# Mutating a nanobody against a two-component system response regulator

The target is a two-component system response regulator from unclassified Candidatus Omnitrophota.

Target sequence: MEKKKILVIDDEVNVTSLVKTRLEFHNYYVVPCYTSKRGLEITIREKPDLILMDVMMPDINGYELCKELKANPKTRTVPVILFSAKESDKHKMHEKCMEVGAQDYILKPYEQKELLDKIEKIITKKR

Starting nanobody, numbered sequentially along the chain: QVQLVETGGGLVQAGGSLRLSCVASGGVSSINNMGWFRQAPGKERDFVAGINFGFGTIYYQDSVKGRFTISRDNAKNTVYLQMNSLKPEDTAVYYCKAFFIPPIGSKEKDSVWGRGTLVTVSS

The predicted pose of the binder on its target:
Amino acid sequence: MEKKKILVIDDEVNVTSLVKTRLEFHNYYVVPCYTSKRGLEITIREKPDLILMDVMMPDINGYELCKELKANPKTRTVPVILFSAKESDKHKMHEKCMEVGAQDYILKPYEQKELLDKIEKIITKKR
Amino acid sequence: QVQLVETGGGLVQAGGSLRLSCVASGGVSSINNMGWFRQAPGKERDFVAGINFGFGTIYYQDSVKGRFTISRDNAKNTVYLQMNSLKPEDTAVYYCKAFFIPPIGSKEKDSVWGRGTLVTVSS
């Protein structure tokens, strides 16, 4: 059985590399994407089981990209977890996720266990 | 267009329970998520609970966790909010909201609100 594939979209190469290494240690296959502009193309090509996406990216931010992914029939079934540095109003994150179609979010800074638990919860659900 | 009608509000004593219903009609197959929001007098609208129709993900605001339960009846196009252990600070107009994700470039709306239902919790 192939490992579950996670696409990580984050323009910070060092952050993406660290997340990739940690997820690979936990038996995930990880595809990095360093620019939001290629996010849709790479999602269609790679057909990941889940996307981890940073919110603060140049050009197209993570909220905009998530909405684009969810509006496209080829990608809308792929669950998305958003990484957010800080929302000025924490309870607004739930509304934001619903607005853009994201399945969950993680506020930075976060613990590795929090990330792994959220990934496992979403990946093990049937669609 | 999708229309939302909330029912179930009313006056209840602290510690009591109410169940709100939100019935969706119209083009309901386009709904991606639904949620409950509330607005207390003089305050901004605040998120209460939400449910994702695709993955079944359920969200709760911290202040209502363990007391409120959101659920969905797909056959009736209805979302419920079971509110237990009600407190005076839960007094608000409760609104249902439906979220859509229309195709890129579409002029279609991305959400719609219900008219609201008043919940008053007395001491």
């Amino acid at each position: 059985m192939e490992k579950k594939k996670i696409l990580v979209i984050d323009d910070e190469v060092n952050v993406t590399s660290l997340v990739k290494t940690r997820l690979e240690f936990h038996n995930y296959y990880v595809v990095p994407c360093y620019t939001s502009k290629r996010g849709l193309e790479i999602t269609i090509r790679e057909k990941p089981d889940l996307i981890l996406m940073d919110v603060m990216m140049p050009d197209i931010n993570g909220y905009e990209l998530c909405k684009e992914l969810k509006a496209n029939p080829k990608t809308r079934t792929v669950p998305v977890i958003l990484f957010s540095a800080k929302e000025s109003d924490k309870h607004k994150m739930h509304e934001k996720c619903m607005e853009v179609g994201a399945q969950d979010y993680i506020l930075k800074p976060y613990e590795q266990k929090e990330l792994l638990d959220k990934i496992e919860k979403i990946i093990t659900k049937k669609r | 267009q999708v229309q939302l009608v909330e029912t179930g509000g009313g006056l209840v004593q602290a510690g009591g329970s109410l169940r709100l219903s939100c019935v969706a009609s119209g083009g309901v197959s386009s709904i991606n998520n639904m949620g409950w929001f509330r607005q207390a007098p003089g305050k901004e609208r605040d998120f209460v609970a939400g449910i994702n129709f695709g993955f079944g993900t359920i969200y709760y605001q911290d202040s209502v966790k363990g007391r409120f339960t959101i659920s969905r009846d797909n056959a009736k196009n209805t979302v419920y909010l079971q509110m237990n252990s009600l407190k005076p600070e839960d007094t608000a107009v409760y609104y249902c909201k439906a979220f859509f994700i229309p195709p890129i470039g579409s002029k279609e709306k991305d959400s719609v609100w219900g008219r609201g239902t008043l919940v008053t919790v007395s001491s």

All structures and outcomes here are computed predictions, and none has been tested by experiment.

## The CDR3 and CDR2 loops

How does P to K at position 102, in the binder's CDR3, affect the starting design?

Result: The mutant probably outperforms it and becomes the running best. The proline only grazes target A71, and the lysine only grazes target K67 and A71, but the loop around it shifts. Binder I101 moves from target A71 to K67, binder I104 moves from target A71 to E64, and binder P103 settles on A71. Binder D110 loses its salt bridge to target K67. Removing the rigid proline may let the loop sit better.

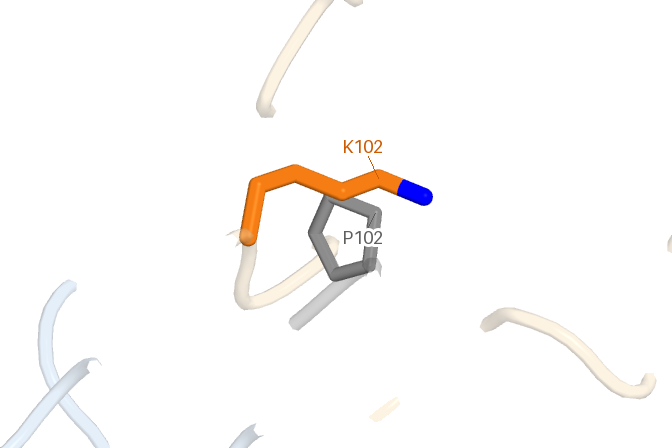
P to K at position 102, with no target residue near enough to draw; close-ups show the old side chain in gray, the new in orange and target residues in blue. Here and below, any dashes link polar atoms that lie close in one sampled model; the text follows the consensus of the predictions, so the two can differ.

If we change G to L at position 56, in CDR2, do we lose affinity?

Result: No, predicted affinity is kept, and the running best stays as it is. The glycine backbone hydrogen-bonds to target K125, whereas the leucine only brushes that residue. The added hydrophobic side chain seems to find little to rest against.

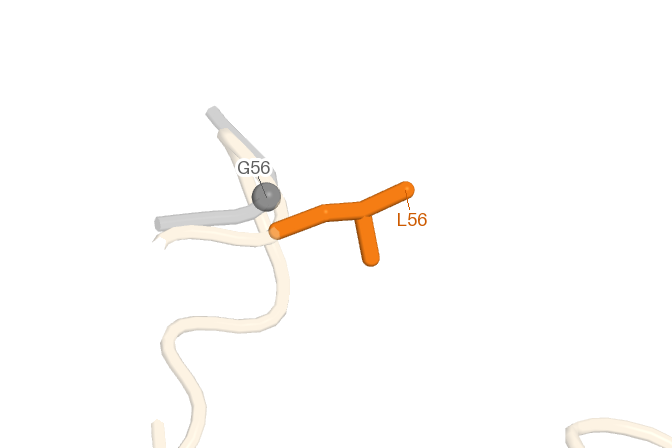
G to L at position 56, with no target residue near enough to draw.

Can I to R at position 101, in CDR3, be regarded as beneficial for engaging the target?

Result: No, it is predicted to be highly detrimental and is dropped. Isoleucine rests against target K67, K70 and V100, while arginine lies against target R76, bringing two positive charges together. Binder I104 also loses its backbone hydrogen bond to target E68. Lost packing and charge repulsion probably both contribute.

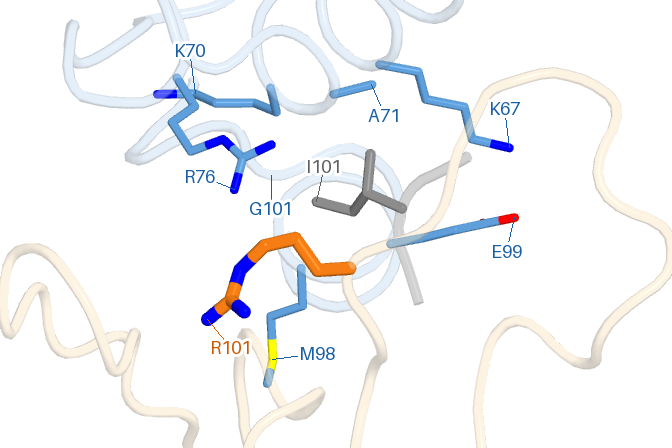
I to R at position 101, with target residues including K67, K70, A71 and R76.

How does N to Q at position 52, in CDR2, compare with the running best?

Result: The mutant probably outperforms it, and Q52 is carried forward. Asparagine scarcely reaches target G101 and Q103. Glutamine hydrogen-bonds to target Q103 and to the backbone of target A102, so its extra methylene appears to bring the amide within range. Elsewhere, binder F55 gains a backbone hydrogen bond to target K125, and binder F47 leaves target M98.

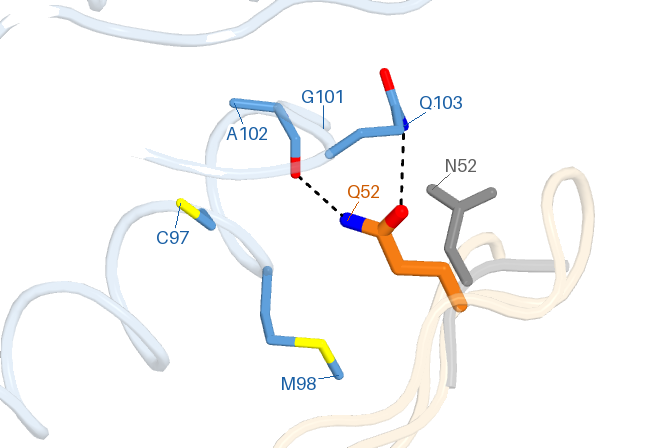
N to Q at position 52, with target C97, M98, G101, A102 and Q103.

## CDR3 against the target's helices

Does I to L at position 101 cost affinity?

Result: Yes, predicted affinity falls sharply, so isoleucine stays. Leucine keeps target K70 and V100 but trades K67 for G101. Target K67 pairs with binder D110 instead, and binder F55 loses its backbone bond to target K125. Because the two side chains share their size and hydrophobic character, the site seems sensitive to where the chain branches.

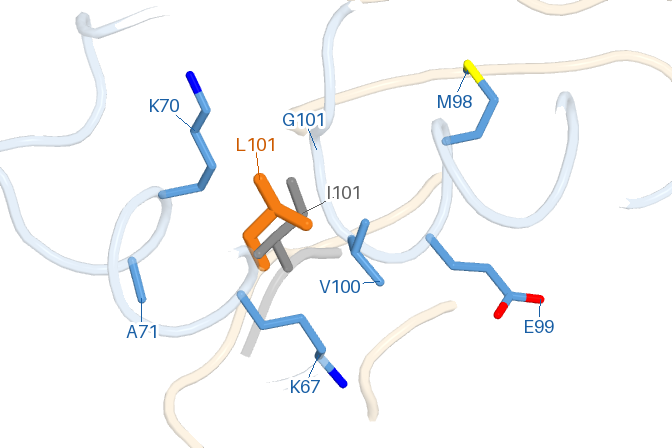
I to L at position 101, with target residues including K67, K70, V100 and G101.

Is F to Y at position 99, in CDR3, beneficial for engaging the target?

Result: No, it is predicted to be inconsequential, and F99 remains. Both rings lie against target M98 and E99. The aromatic ring presumably does the work, with the added hydroxyl finding no new partner.

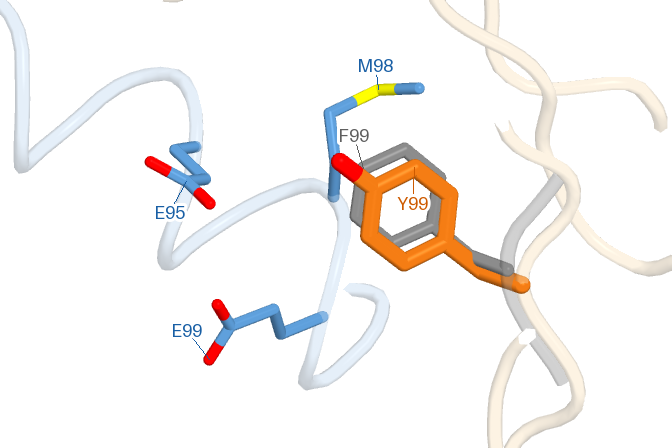
F to Y at position 99, with target E95, M98 and E99.

How does K to H at position 97, in CDR3, affect the binder?

Result: The mutant probably underperforms the running best by a wide margin and is set aside. Lysine forms a salt bridge with target E95, while histidine, shorter and mostly uncharged, holds no lasting contact. Binder Y60 gains a backbone hydrogen bond to target H94, and binder F55 loses its own to target K125. The missing charge pair is a plausible part of the cost.

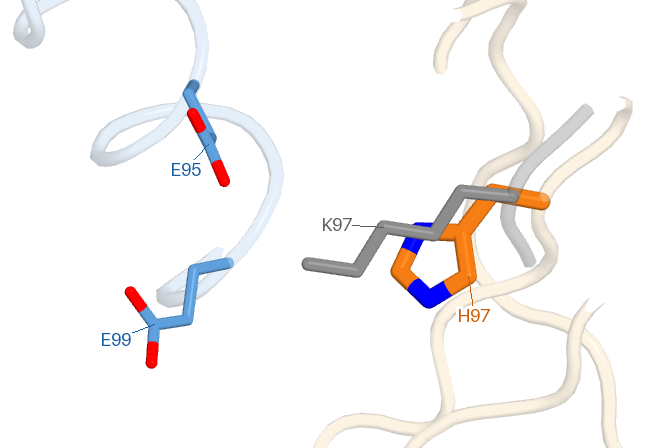
K to H at position 97, with target E95 and E99.

If we change K back to P at position 102, do we lose affinity?

Result: Yes, modelled affinity drops steeply, and K102 is retained. Neither residue has much direct contact, but the earlier loop shift largely reverses. Binder I101 returns to target A71 and binder D110 to target K67. Binder P103, I104 and F55 come away from target A71, E64 and T77, respectively. This supports the idea that proline holds CDR3 in a less suitable shape.

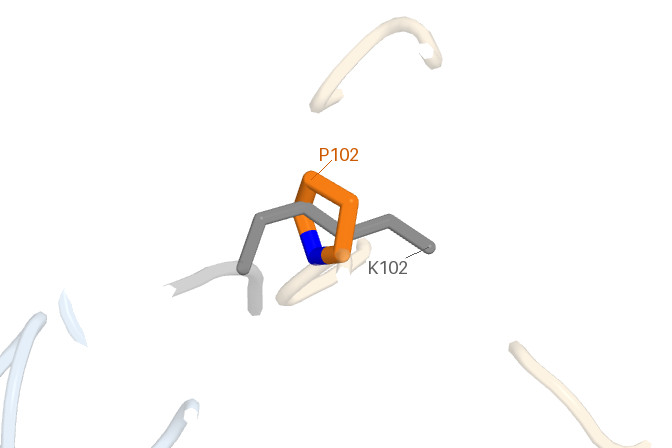
K to P at position 102, with the old binder laid onto the new pose and no target residue near enough to draw.

Can I to A at position 101 be considered helpful for binding?

Result: No, it is predicted to be very harmful and is not kept. Alanine touches target K70 and A71 but gives up the isoleucine's contacts with target K67 and V100, probably because a methyl group cannot span the patch. The salt bridge from binder K97 to target E95 also disappears. New contacts from binder F55 to target K126 and binder D110 to target K67 apparently do not compensate.

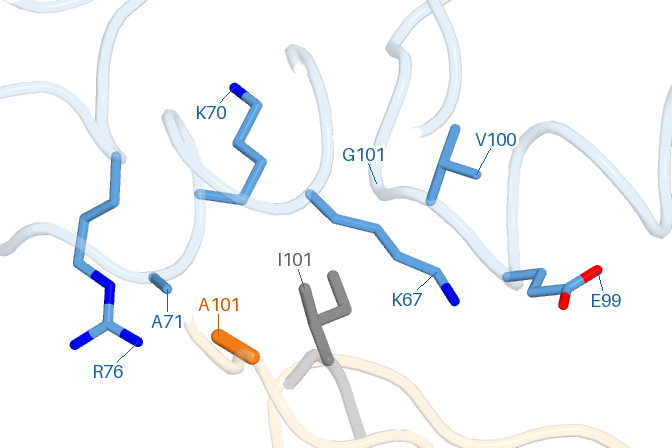
I to A at position 101, with target residues including K67, K70, A71 and V100.

## The surface around target M98, and the CDR3 loop

How does Y to F at position 59, in CDR2, compare with the running best?

Result: The mutant probably outperforms it and takes its place. Tyrosine lies on target H94 and M98 and hydrogen-bonds to the backbone of target A102 and Q103. Phenylalanine gives up those bonds but extends its packing to target C97 and Q103. Binder T57 also meets target Q103, while binder F55 loses its backbone bond to target K125. Burying a hydroxyl means stripping away its water, so a plain ring may suit this spot better.

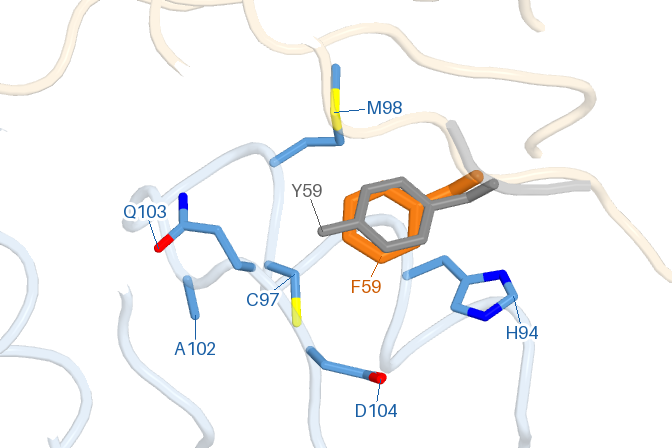
Y to F at position 59, with target H94, C97, M98, A102, Q103 and D104.

Do we lose affinity with K to W at position 102, in CDR3?

Result: No, affinity is expected to hold, and the running best keeps its lysine. Tryptophan, like lysine, only skims target K67 and A71. That such different side chains perform alike suggests that the earlier gain comes from removing proline rather than adding charge.

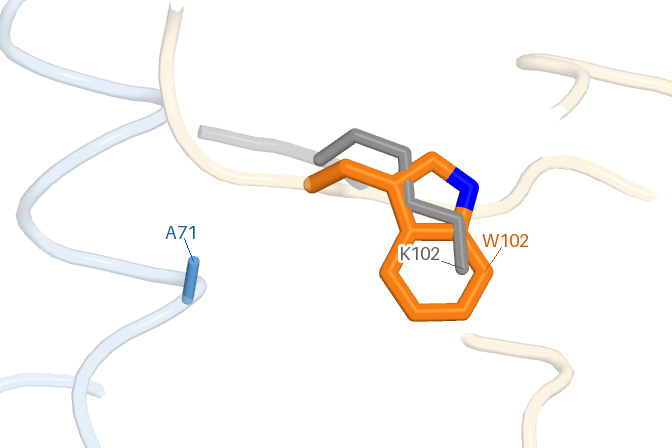
K to W at position 102, with target A71.

Does M to I at position 34, in CDR1, benefit engagement of the target?

Result: No, it is predicted to make little difference and is not adopted. Either side chain has only glancing contact with target M98. Binder F47 regains target M98, while binder K97 loses its salt bridge to target E95. That loss has no evident cost here, so the bridge alone may not explain why histidine fares so poorly at position 97.

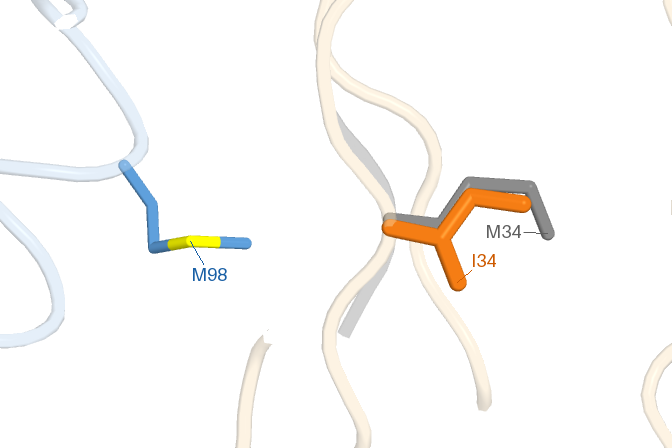
M to I at position 34, with target M98.

What does F to T at position 59 do to the binder?

Result: The mutant probably underperforms the running best, so F59 stays. The ring covers target H94, C97, M98 and Q103, whereas threonine hardly reaches H94. Binder Q52 also loses a hydrogen bond to the backbone of target C97. A small polar side chain seems unable to replace the broad face of the ring.

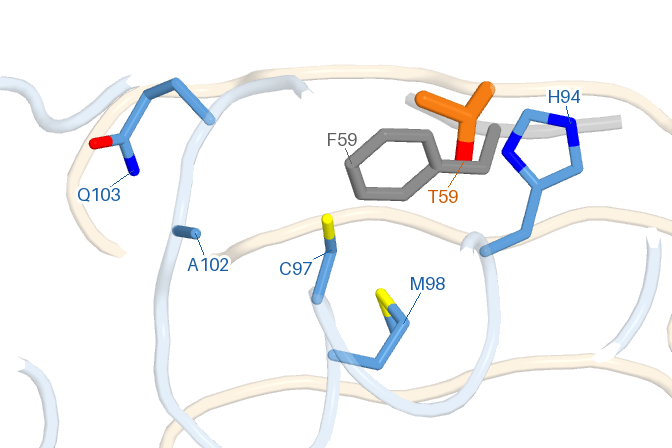
F to T at position 59, with target H94, C97, M98, A102 and Q103.

If we change I to K at position 101, in CDR3, is affinity lost?

Result: Yes, computed affinity falls a long way, and the mutation is discarded. The packing against target K67, K70 and V100 vanishes, and the lysine's positive charge ends up near target R76, probably repelling it as arginine does. Binder K97 loses its salt bridge to target E95 and binder I104 its backbone bond to target E68, though binder D110 pairs with target K67.

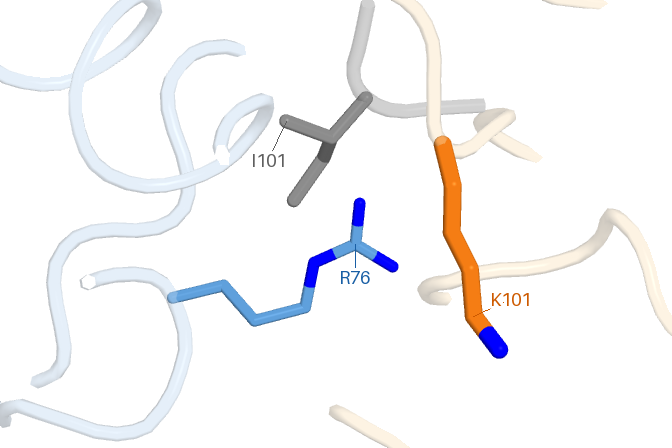
I to K at position 101, with target R76 and the old binder laid onto the new pose.

## CDR2 beside target M98

Can I to V at position 51, in CDR2, be regarded as beneficial for binding?

Result: No, it is predicted to be neutral, and I51 remains. Both residues make only marginal contact with target M98, so trimming one carbon probably removes little from the interface. Binder Q61 gains contact with target H91 as binder T57 leaves target Q103.

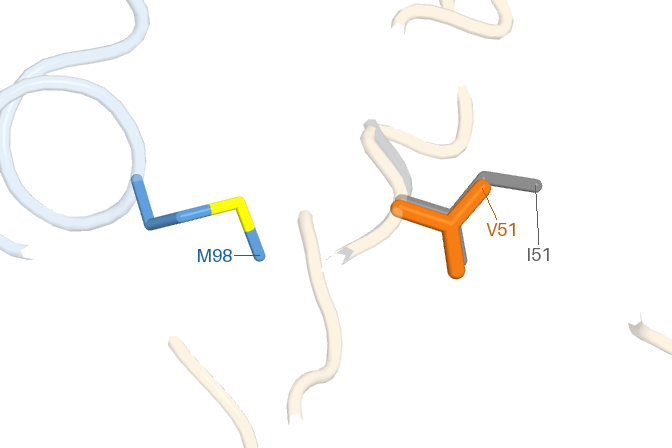
I to V at position 51, with target M98.

How does I to R at position 51 compare with the running best?

Result: The mutant probably matches it and is not carried forward. Arginine, like isoleucine, only grazes target M98. Binder T57 and F59 both lose their packing against target Q103, and the contacts do not explain why this is tolerated.

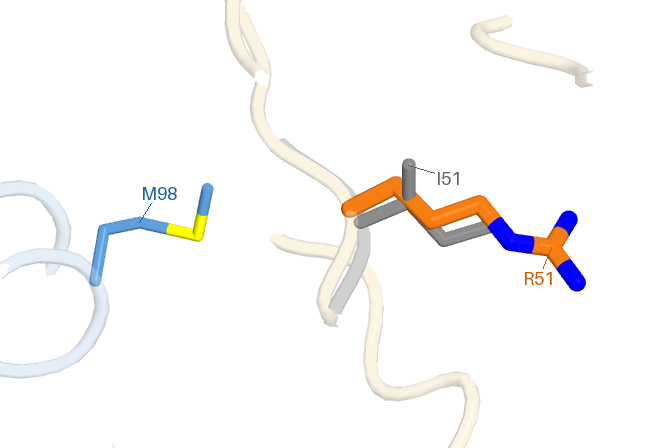
I to R at position 51, with target M98.

## The whole interface

The best design overall combines P to K at position 102, N to Q at position 52 and Y to F at position 59. It is predicted to be far better than the starting nanobody, and its interface is modelled with confidence.

Its sequence: QVQLVETGGGLVQAGGSLRLSCVASGGVSSINNMGWFRQAPGKERDFVAGIQFGFGTIFYQDSVKGRFTISRDNAKNTVYLQMNSLKPEDTAVYYCKAFFIKPIGSKEKDSVWGRGTLVTVSS

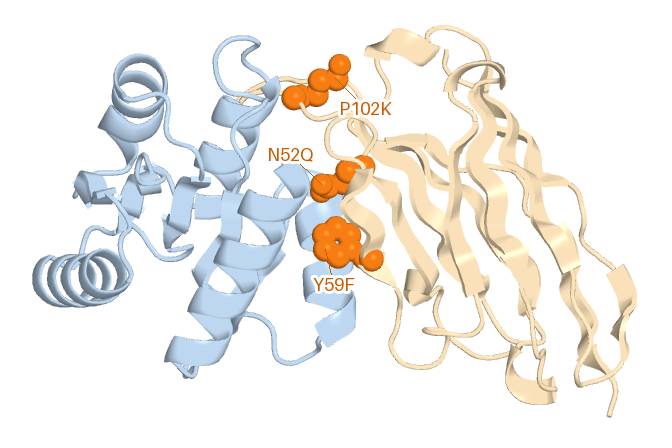
The final complex, with the target in pale blue, the binder in pale orange and the side chains that differ from the start as orange spheres.

What does this target want from a binder?

The predictions favor aromatic packing on the target helix around H94 and M98, supported by well-placed polar groups. At binder position 59 they prefer phenylalanine to tyrosine or threonine, while position 99 accepts phenylalanine or tyrosine. Position 52 favors glutamine, long enough to hydrogen-bond to target Q103 and the backbone of target C97 and A102. Position 97 favors lysine over histidine opposite target E95. Binder N33, F37, F47, F55, T57 and Y60 also make contact, though no mutant tests them.

In CDR3, the predictions strongly favor isoleucine at position 101, against target K67, K70 and V100. Lysine or tryptophan serves at position 102, with binder P103 resting on target A71 and binder I104 on target E64 and E68.

They argue against proline at position 102 and against making position 101 smaller, differently branched or positively charged near target R76. The salt bridge from binder D110 to target K67 looks like a poor goal, since every mutant that restores it fares far worse. Binder positions 34, 51 and 56 offer no predicted gain from the mutations tried.